Student: This site mixes positively charged side chains with exposed aromatic and aliphatic ones. How does a small helical binder satisfy both kinds of chemistry? The target is a UspA family nucleotide-binding universal stress protein from Desulfoluna.

Target sequence: MNNPKVLWPTDFSRRAEKALPYIATLIREKKADVHILYVIPDIARHEPWYGEYDKQHVKRLTKREEESAAKRLNQLCNKYLDGCALFTRHTAVGEPADEILKLIDKEGMDMVVMAGHEPHIPDIGEPTLEKVKRMASVPVEVIST

Starting minibinder: NNLRPLTPAERRDGQEALRDAEGSFSRLAEDVEERGPGNISPNDREILAFYARAIAKISARLQ

Predicted starting complex, target first:
């Protein structure tokens, strides 16, 4: 019996958390092997906009984001998942869609679960979701509550 | 405003940078609020200030 491998990319926003009840159901009912991905903004990619900084500054910012992600994952586990024993945490620095697509292939995911658009978002759509839906080699389940 | 107009690509890059900075600021601000205002570490204060300056700068440029 093979447990489905499910990738859940999250930015810990309230929109992203709308996927959590569905994730919990997959764990409970299908024994899903959940992999959570948090993509840390690549500060160096934004240098023209953020101003000058050095490598130690970038390291401190990145480490702080990793600490926040770990804390928020623990909070989710305690609240919804009866502990964190059933899932694997991933972090990456980079462009969100690219990192999601890389992890799908690297870990052999069976599906991706992503939160949908804000109801009032203009026709421009969210580039990350659109690129993942277009390029992923596995089903992408979009949660819109 | 004496700066040259942004190209469409530069405007998109700036909007993305702004969104990322706002997200990072909001997440760290929430962490600090949970611990209480008197418990802000020097590192957290510096990081909040960094993102606040970036947000202000980018917002002004995109106007």
């Amino acid at each position: 019996m093979n447990n489905p491998k499910v990738l859940w990319p999250t930015d810990f926003s309230r929109r992203a958390e709308k996927a959590l009840p569905y994730i919990a159901t997959l764990i409970r009912e299908k024994k899903a092997d959940v992999h959570i991905l948090y993509v840390i903004p690549d500060i160096a990619r934004h240098e023209p906009w953020y101003g000058e900084y050095d490598k130690q500054h970038v390291k401190r910012l990145t480490k702080r984001e990793e600490e926040s992600a770990a804390k928020r994952l623990n909070q989710l586990c305690n609240k919804y998942l009866d502990g964190c024993a059933l899932f694997t945490r991933h972090t990456a620095v980079g462009e969100p869609a690219d990192e999601i697509l890389k992890l799908i292939d690297k870990e052999g995911m069976d599906m991706v679960v992503m939160a949908g658009h804000e109801p009032h978002i203009p026709d421009i759509g969210e580039p990350t979701l659109e690129k993942v839906k277009r390029m992923a080699s596995v089903p992408v389940e979009v949660i819109s509550t | 405003n004496n700066l040259r107009p942004l190209t469409p690509a530069e405007r998109r890059d700036g909007q993305e940078a702004l969104r990322d900075a706002e997200g990072s600021f909001s997440r760290l601000a929430e962490d600090v609020e949970e611990r209480g205002p008197g418990n802000i570490s020097p590192n957290d204060r510096e990081i909040l200030a960094f993102y606040a300056r970036a947000i202000a700068k980018i917002s002004a440029r995109l106007q």

Tutor: Charges need partners, and oily surfaces need a close fit. Every structure and outcome here is computed, not measured.

Student: Which way does binding move with the binder carrying glutamine in place of Glu16, glutamate in place of Asp31 and leucine in place of Ala54?

Tutor: Downward, the predictions say. Position 16 loses its salt bridge to target Arg45. Glu31 still pairs with target Arg64 and Lys71 but misses Arg72, while Leu54 stays on target Tyr50. No single mutation can be blamed.

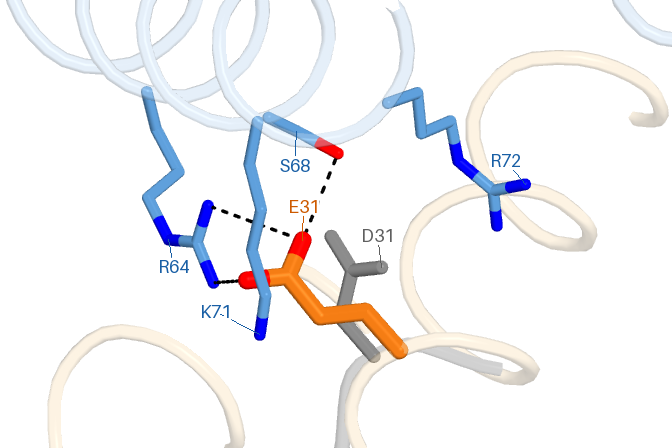
Glutamate in place of Asp31 near target Arg64, Lys71 and Arg72, with the old side chain gray, the new orange and target residues blue. Only one of the repeated predictions is pictured each time, with dashes for its possible hydrogen bonds; the text follows the consensus of the predictions, so the two can differ.

Student: How is affinity affected by aspartate in place of Glu10, lysine in place of Arg27, arginine in place of Glu30 and threonine in place of Glu46?

Tutor: Predicted affinity falls sharply, and no reliable pose emerges. In the starting design, Glu30 and Glu46 pair with target Arg72 and Arg60, so Arg30 may bring repulsion where there was attraction.

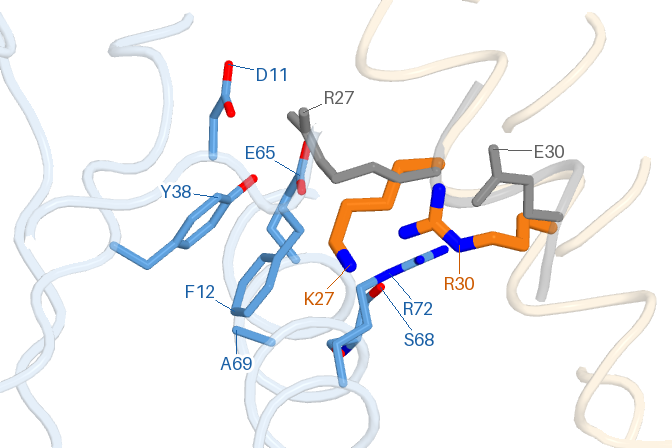
Lysine in place of Arg27 and arginine in place of Glu30, overlaid near target Tyr38, Glu65 and Arg72.

Student: Does the binder stick better with glutamine in place of Ala17, glutamine in place of Leu28 and methionine in place of Ile47?

Tutor: No, it is predicted to bind far worse, with no dependable placement. Ala17 nestles against target His46, Trp49 and Tyr50, where glutamine may fit poorly. Leu28 and Ile47 both normally lean on target Arg64.

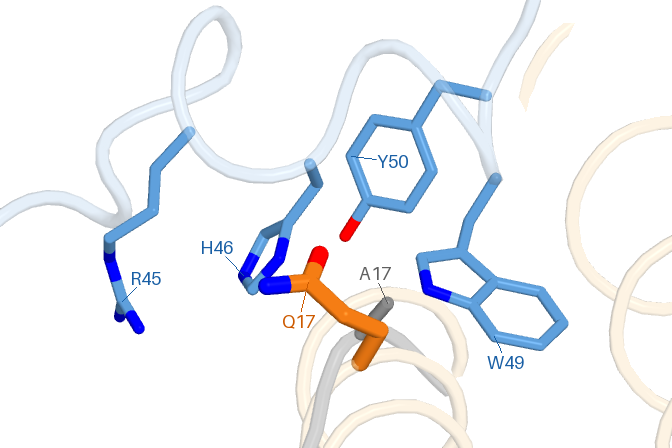
Glutamine in place of Ala17, overlaid near target His46, Trp49 and Tyr50.

Student: I only want improvements. Does serine in place of Asp20 with glutamine in place of Asp31 qualify?

Tutor: It doesn't; modelled binding drops. Ser20 still hydrogen-bonds to target His46, but neutral Gln31 gives up the salt bridges to target Arg64, Lys71 and Arg72, and the binder shifts.

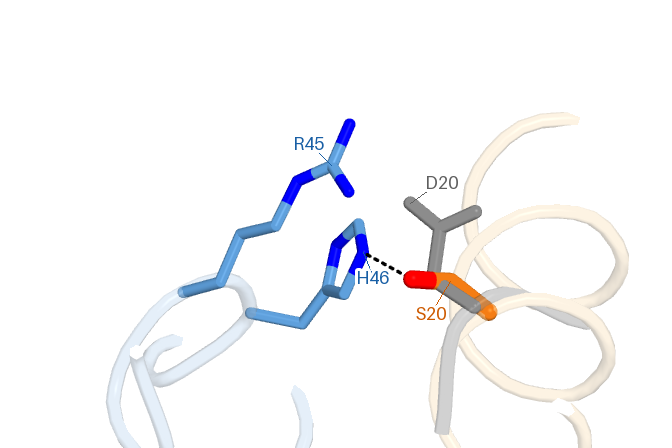
Serine in place of Asp20 near target Arg45 and His46, with the old binder overlaid on the new pose.

Student: Is binding enhanced by arginine in place of Glu10, leucine in place of Asp20, aspartate in place of Arg27 and lysine in place of Glu46?

Tutor: No, it is greatly diminished in the prediction, and the pose is uncertain. Charge reversal could turn two salt bridges repulsive: position 27 with target Glu65, and position 46 with target Arg60.

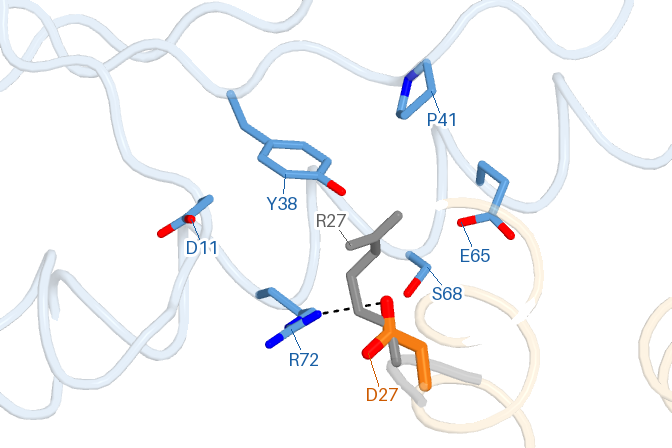
Aspartate in place of Arg27 near target Tyr38, Glu65 and Arg72.

Student: Where does binding go with tyrosine in place of Glu10, isoleucine in place of Ala17, asparagine in place of Ser24 and tryptophan in place of Glu34?

Tutor: Steeply downward, as computed, with no trustworthy pose. Tryptophan cannot reproduce Glu34's salt bridge to target Lys71, and Ser24's hydrogen bond to target Glu65 may also suffer.

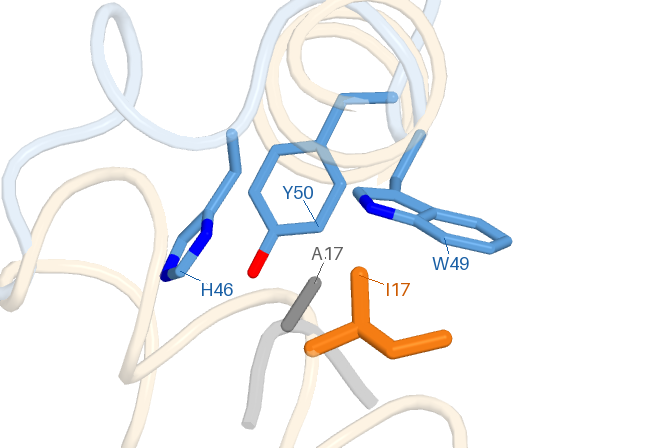
Isoleucine in place of Ala17, overlaid near target His46, Trp49 and Tyr50.

Student: Evaluate glutamate in place of Arg35 with glutamate in place of Asn43.

Tutor: Predicted affinity increases, making this the current lead. Arg35 sat near the like charge of target Arg64, whereas Glu35 pairs with target Lys71. That plausibly explains the gain, though it is not isolated: position 43 also changes, losing its hydrogen bond to target Arg60.

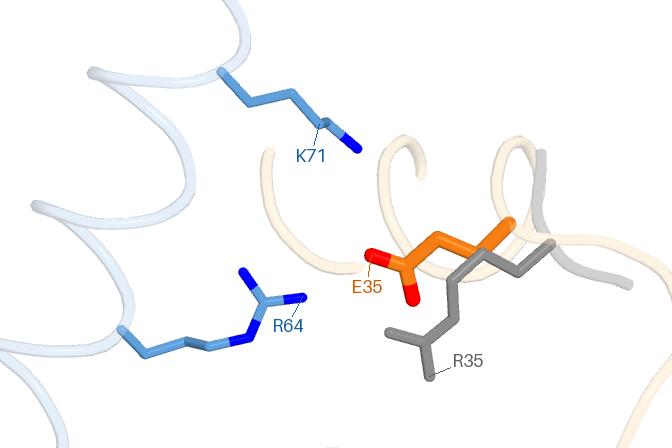
Glutamate in place of Arg35 near target Arg64 and Lys71.

Student: Does that lead stick better with isoleucine in place of Ala54 and valine in place of Arg61?

Tutor: No, expected binding stays roughly level, so the lead stands. The new residues touch the same target rings as the old, Tyr50 and Trp49 respectively.

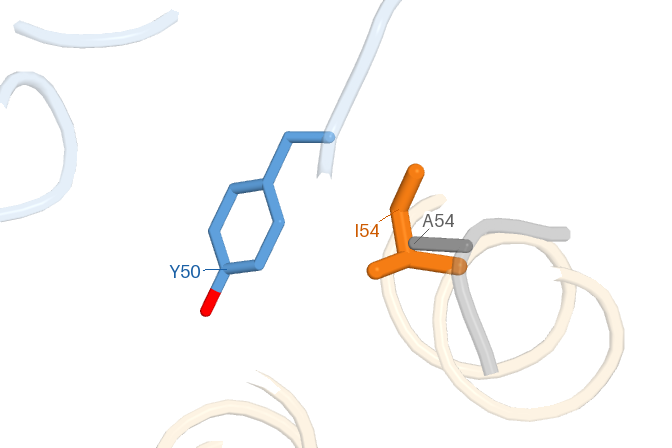
Isoleucine in place of Ala54 beside target Tyr50.

Student: Do glutamine in place of Glu10, isoleucine in place of Glu34 and asparagine in place of Asp44 make the cut?

Tutor: They don't; predicted binding goes down. Ile34 loses target Lys71 and Gln75, and Asn44 reduces a salt bridge with target Arg64 to a hydrogen bond. This positive patch seems to prefer acids.

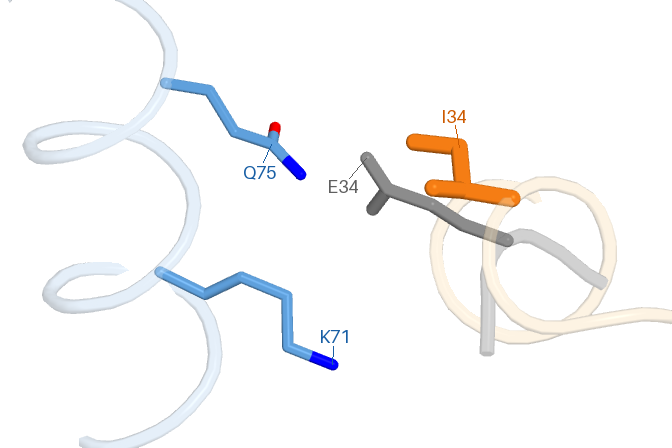
Isoleucine in place of Glu34 near target Lys71 and Gln75.

Student: Do glycine in place of Arg27 and alanine in place of Glu35 enhance binding?

Tutor: No, modelled binding is diminished. Gly27 abandons target Tyr38 and Glu65, and Ala35 cannot pair with target Lys71. Glycine also tends to destabilize helices.

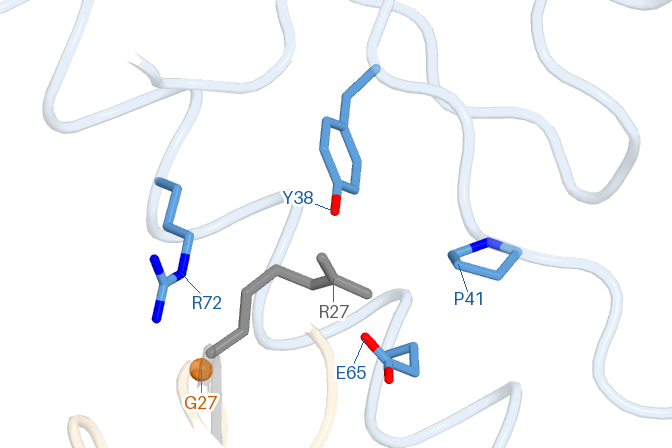
Glycine in place of Arg27 near target Tyr38, Glu65 and Arg72.

Student: Which direction follows from tryptophan in place of Gly14, histidine in place of Ala17 and methionine in place of Ile47?

Tutor: Far downward in the prediction, which finds no convincing pose. Two rings replace tiny residues beside target Trp49, so crowding is a possible cause.

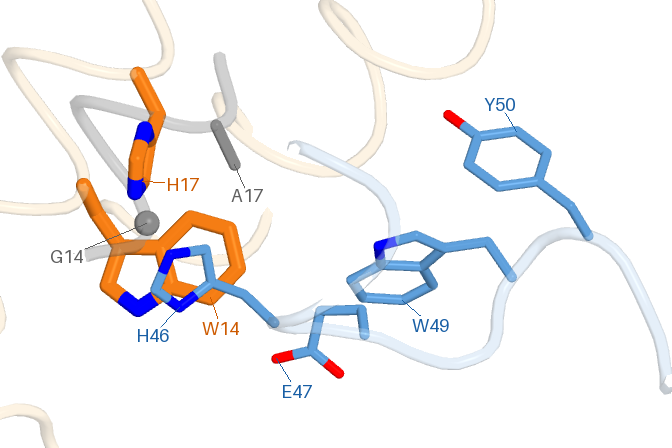
Histidine in place of Ala17 and tryptophan in place of Gly14 near target His46, Trp49 and Tyr50.

Student: What happens to affinity with histidine in place of Glu10, glutamate in place of Ala21, aspartate in place of Glu30 and methionine in place of Ile47?

Tutor: Computed affinity decreases greatly. Positions 17 and 21 lose their backbone hydrogen bonds with target Tyr50, and the shorter Asp30 only grazes target Arg72. Met47 preserves the contacts with target Leu61 and Arg64.

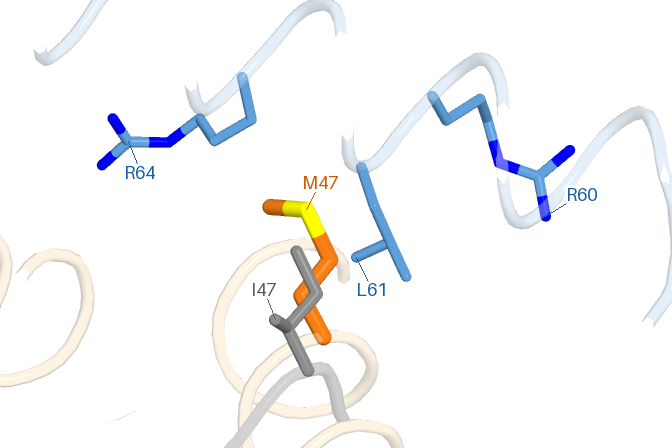
Methionine in place of Ile47 near target Arg60, Leu61 and Arg64.

Student: Is binding better with glutamine in place of Glu10, leucine in place of Asp31 and phenylalanine in place of Tyr51?

Tutor: No, it is predicted to be worse. Leu31 rests on target Arg64 but forms no salt bridges. Phe51 adds contact with target Ile43, while backbone hydrogen bonds with target Tyr50 disappear.

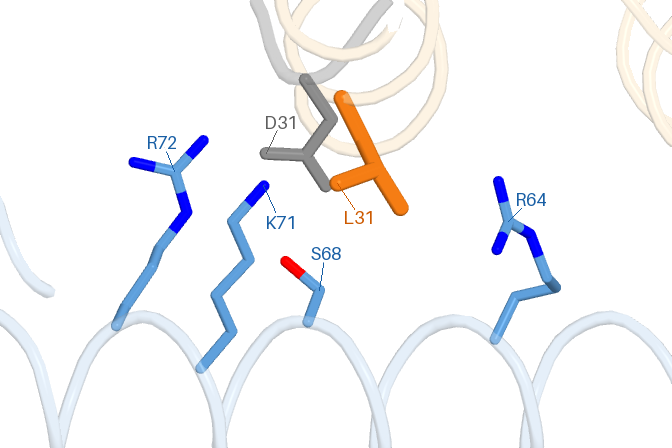
Leucine in place of Asp31 near target Arg64, Lys71 and Arg72.

Student: Does asparagine in place of Glu16 with glutamate in place of Asp31 count as an improvement?

Tutor: It doesn't; predicted binding is about flat. The salt bridges to target Arg45 and Arg72 from these positions vanish, so they appear dispensable here. Glu31 retains target Arg64, Ser68 and Lys71.

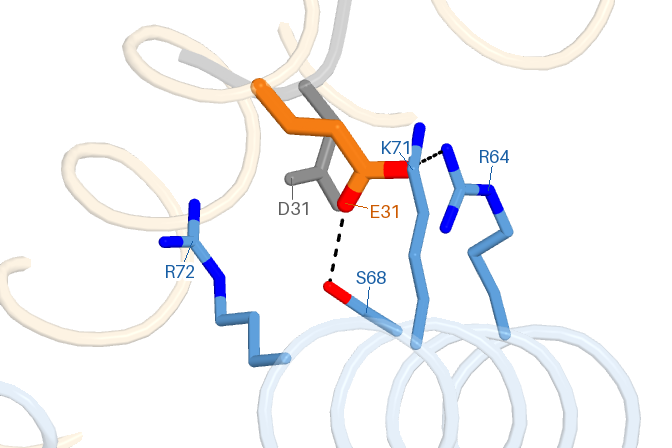
Glutamate in place of Asp31 near target Arg64, Ser68 and Lys71.

Student: Is binding enhanced by tyrosine in place of Glu10, methionine in place of Gln15, valine in place of Glu34 and glutamate in place of Leu62?

Tutor: No, it is expected to fall heavily, and the placement is unreliable. Val34 cannot pair with target Lys71, but the contacts do not explain so large a drop.

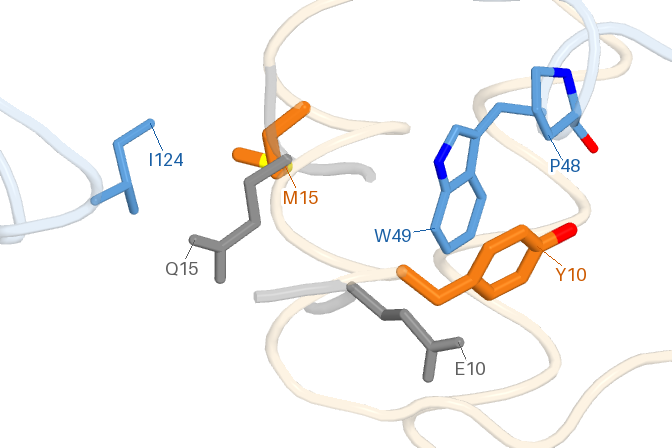
Methionine in place of Gln15 and tyrosine in place of Glu10, overlaid near target Trp49 and Ile124.

Student: How does binding move with methionine in place of Gly14 and methionine in place of Ala17?

Tutor: Strongly downward, as modelled. Both methionines reach target Trp49, but binder Leu6 loses that ring and binder Ala21 loses its hydrogen bond with target Tyr50. The new contacts may displace useful ones.

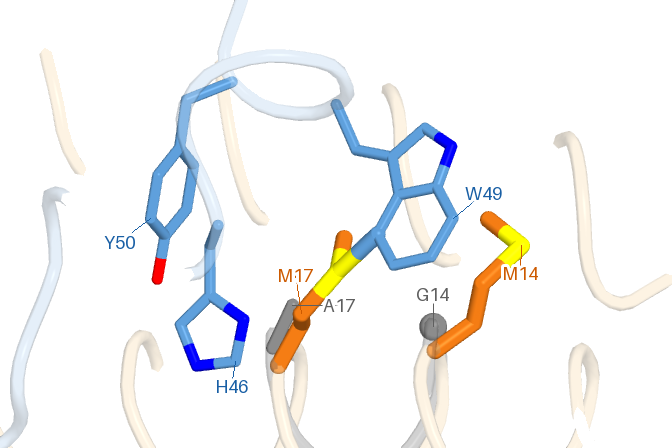
Methionine in place of both Gly14 and Ala17 near target His46, Trp49 and Tyr50.

Student: Assess lysine in place of Glu10, isoleucine in place of Arg27 and phenylalanine in place of Tyr51.

Tutor: Predicted affinity decreases. Ile27 lies against target Phe12 and Tyr38 but lacks arginine's hydrogen bond to Tyr38 and salt bridge to target Glu65. Phe51 slips off target Leu61.

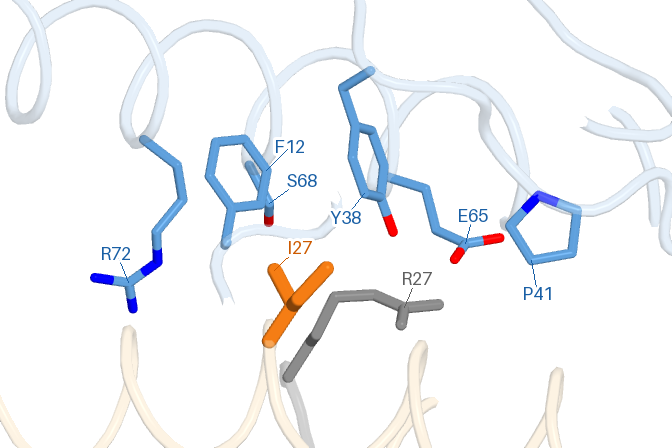
Isoleucine in place of Arg27 near target Phe12, Tyr38 and Glu65.

Student: Does it stick better with proline in place of Asn2, histidine in place of Glu16 and glycine in place of Pro37?

Tutor: Yes, predicted binding improves, and this becomes the current lead. His16 trades the salt bridge with target Arg45 for packing against target Ile124 and a hydrogen bond to its backbone. The two loop mutations make no lasting target contact, though they could contribute indirectly.

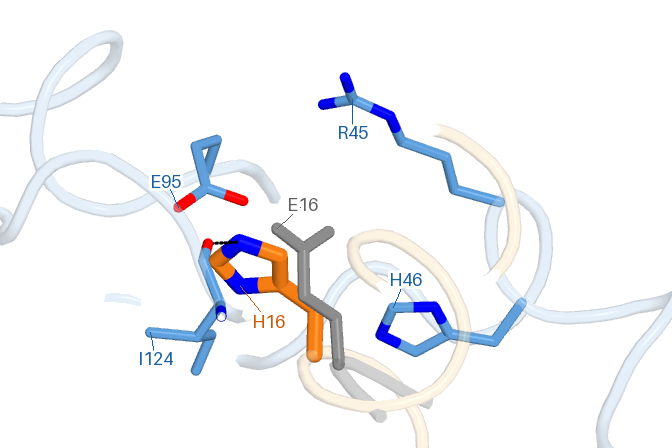
Histidine in place of Glu16 near target Arg45, His46 and Ile124.

Student: Do valine in place of Gly14, leucine in place of Ala17, glutamine in place of Glu30 and leucine in place of Tyr51 qualify?

Tutor: They qualify; computed binding goes up, giving a new lead. The binder shifts, with Val14 on target Trp49, Leu17 moving to target Ile43, and Leu51 against target Ile43 and Leu61. This hydrophobic packing seems to outweigh lost polar contacts, including Glu30's salt bridge and His16's hydrogen bond. Position 17 can therefore grow, at least in this combination.

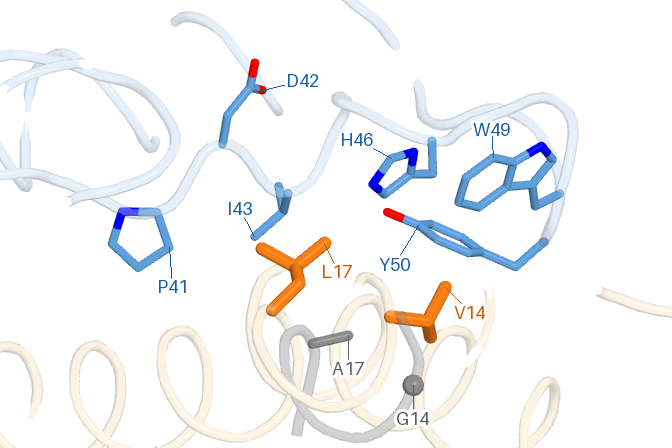
Leucine in place of Ala17 and valine in place of Gly14 near target Ile43, Trp49 and Tyr50.

Student: Which design is best overall?

Tutor: That last variant, predicted to bind far better than the start, with a confidently modelled interface. It carries Pro2, Val14, His16, Leu17, Gln30, Glu35, Gly37, Glu43 and Leu51.

Final sequence: NPLRPLTPAERRDVQHLLRDAEGSFSRLAQDVEEEGGGNISPEDREILAFLARAIAKISARLQ

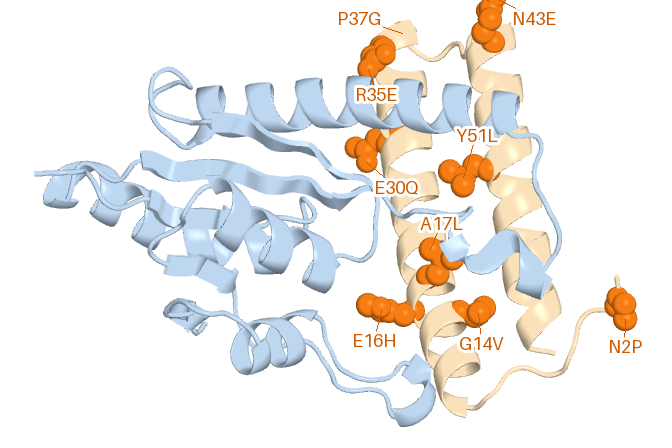
The final complex, with the target pale blue, the binder pale orange and mutated side chains as orange spheres.

Student: What does this target want from a binder?

Tutor: The predictions favor acids at binder positions 31, 35, 44 and 46, facing target Arg60, Arg64, Lys71 and Arg72, along with Arg27 against target Tyr38 and Ser24 bonded to target Glu65. They favor hydrophobic side chains at 17, 47, 50 and 51 over target Ile43 and Leu61, valine at 14 on target Trp49, and histidine at 16 on target Ile124.

They argue against replacing Arg27, removing the acids at 31, 34 or 44, placing positive charge opposite the basic patch, and putting rings or paired methionines at 14 and 17. Since the mutations always come in groups, each individual preference remains an inference.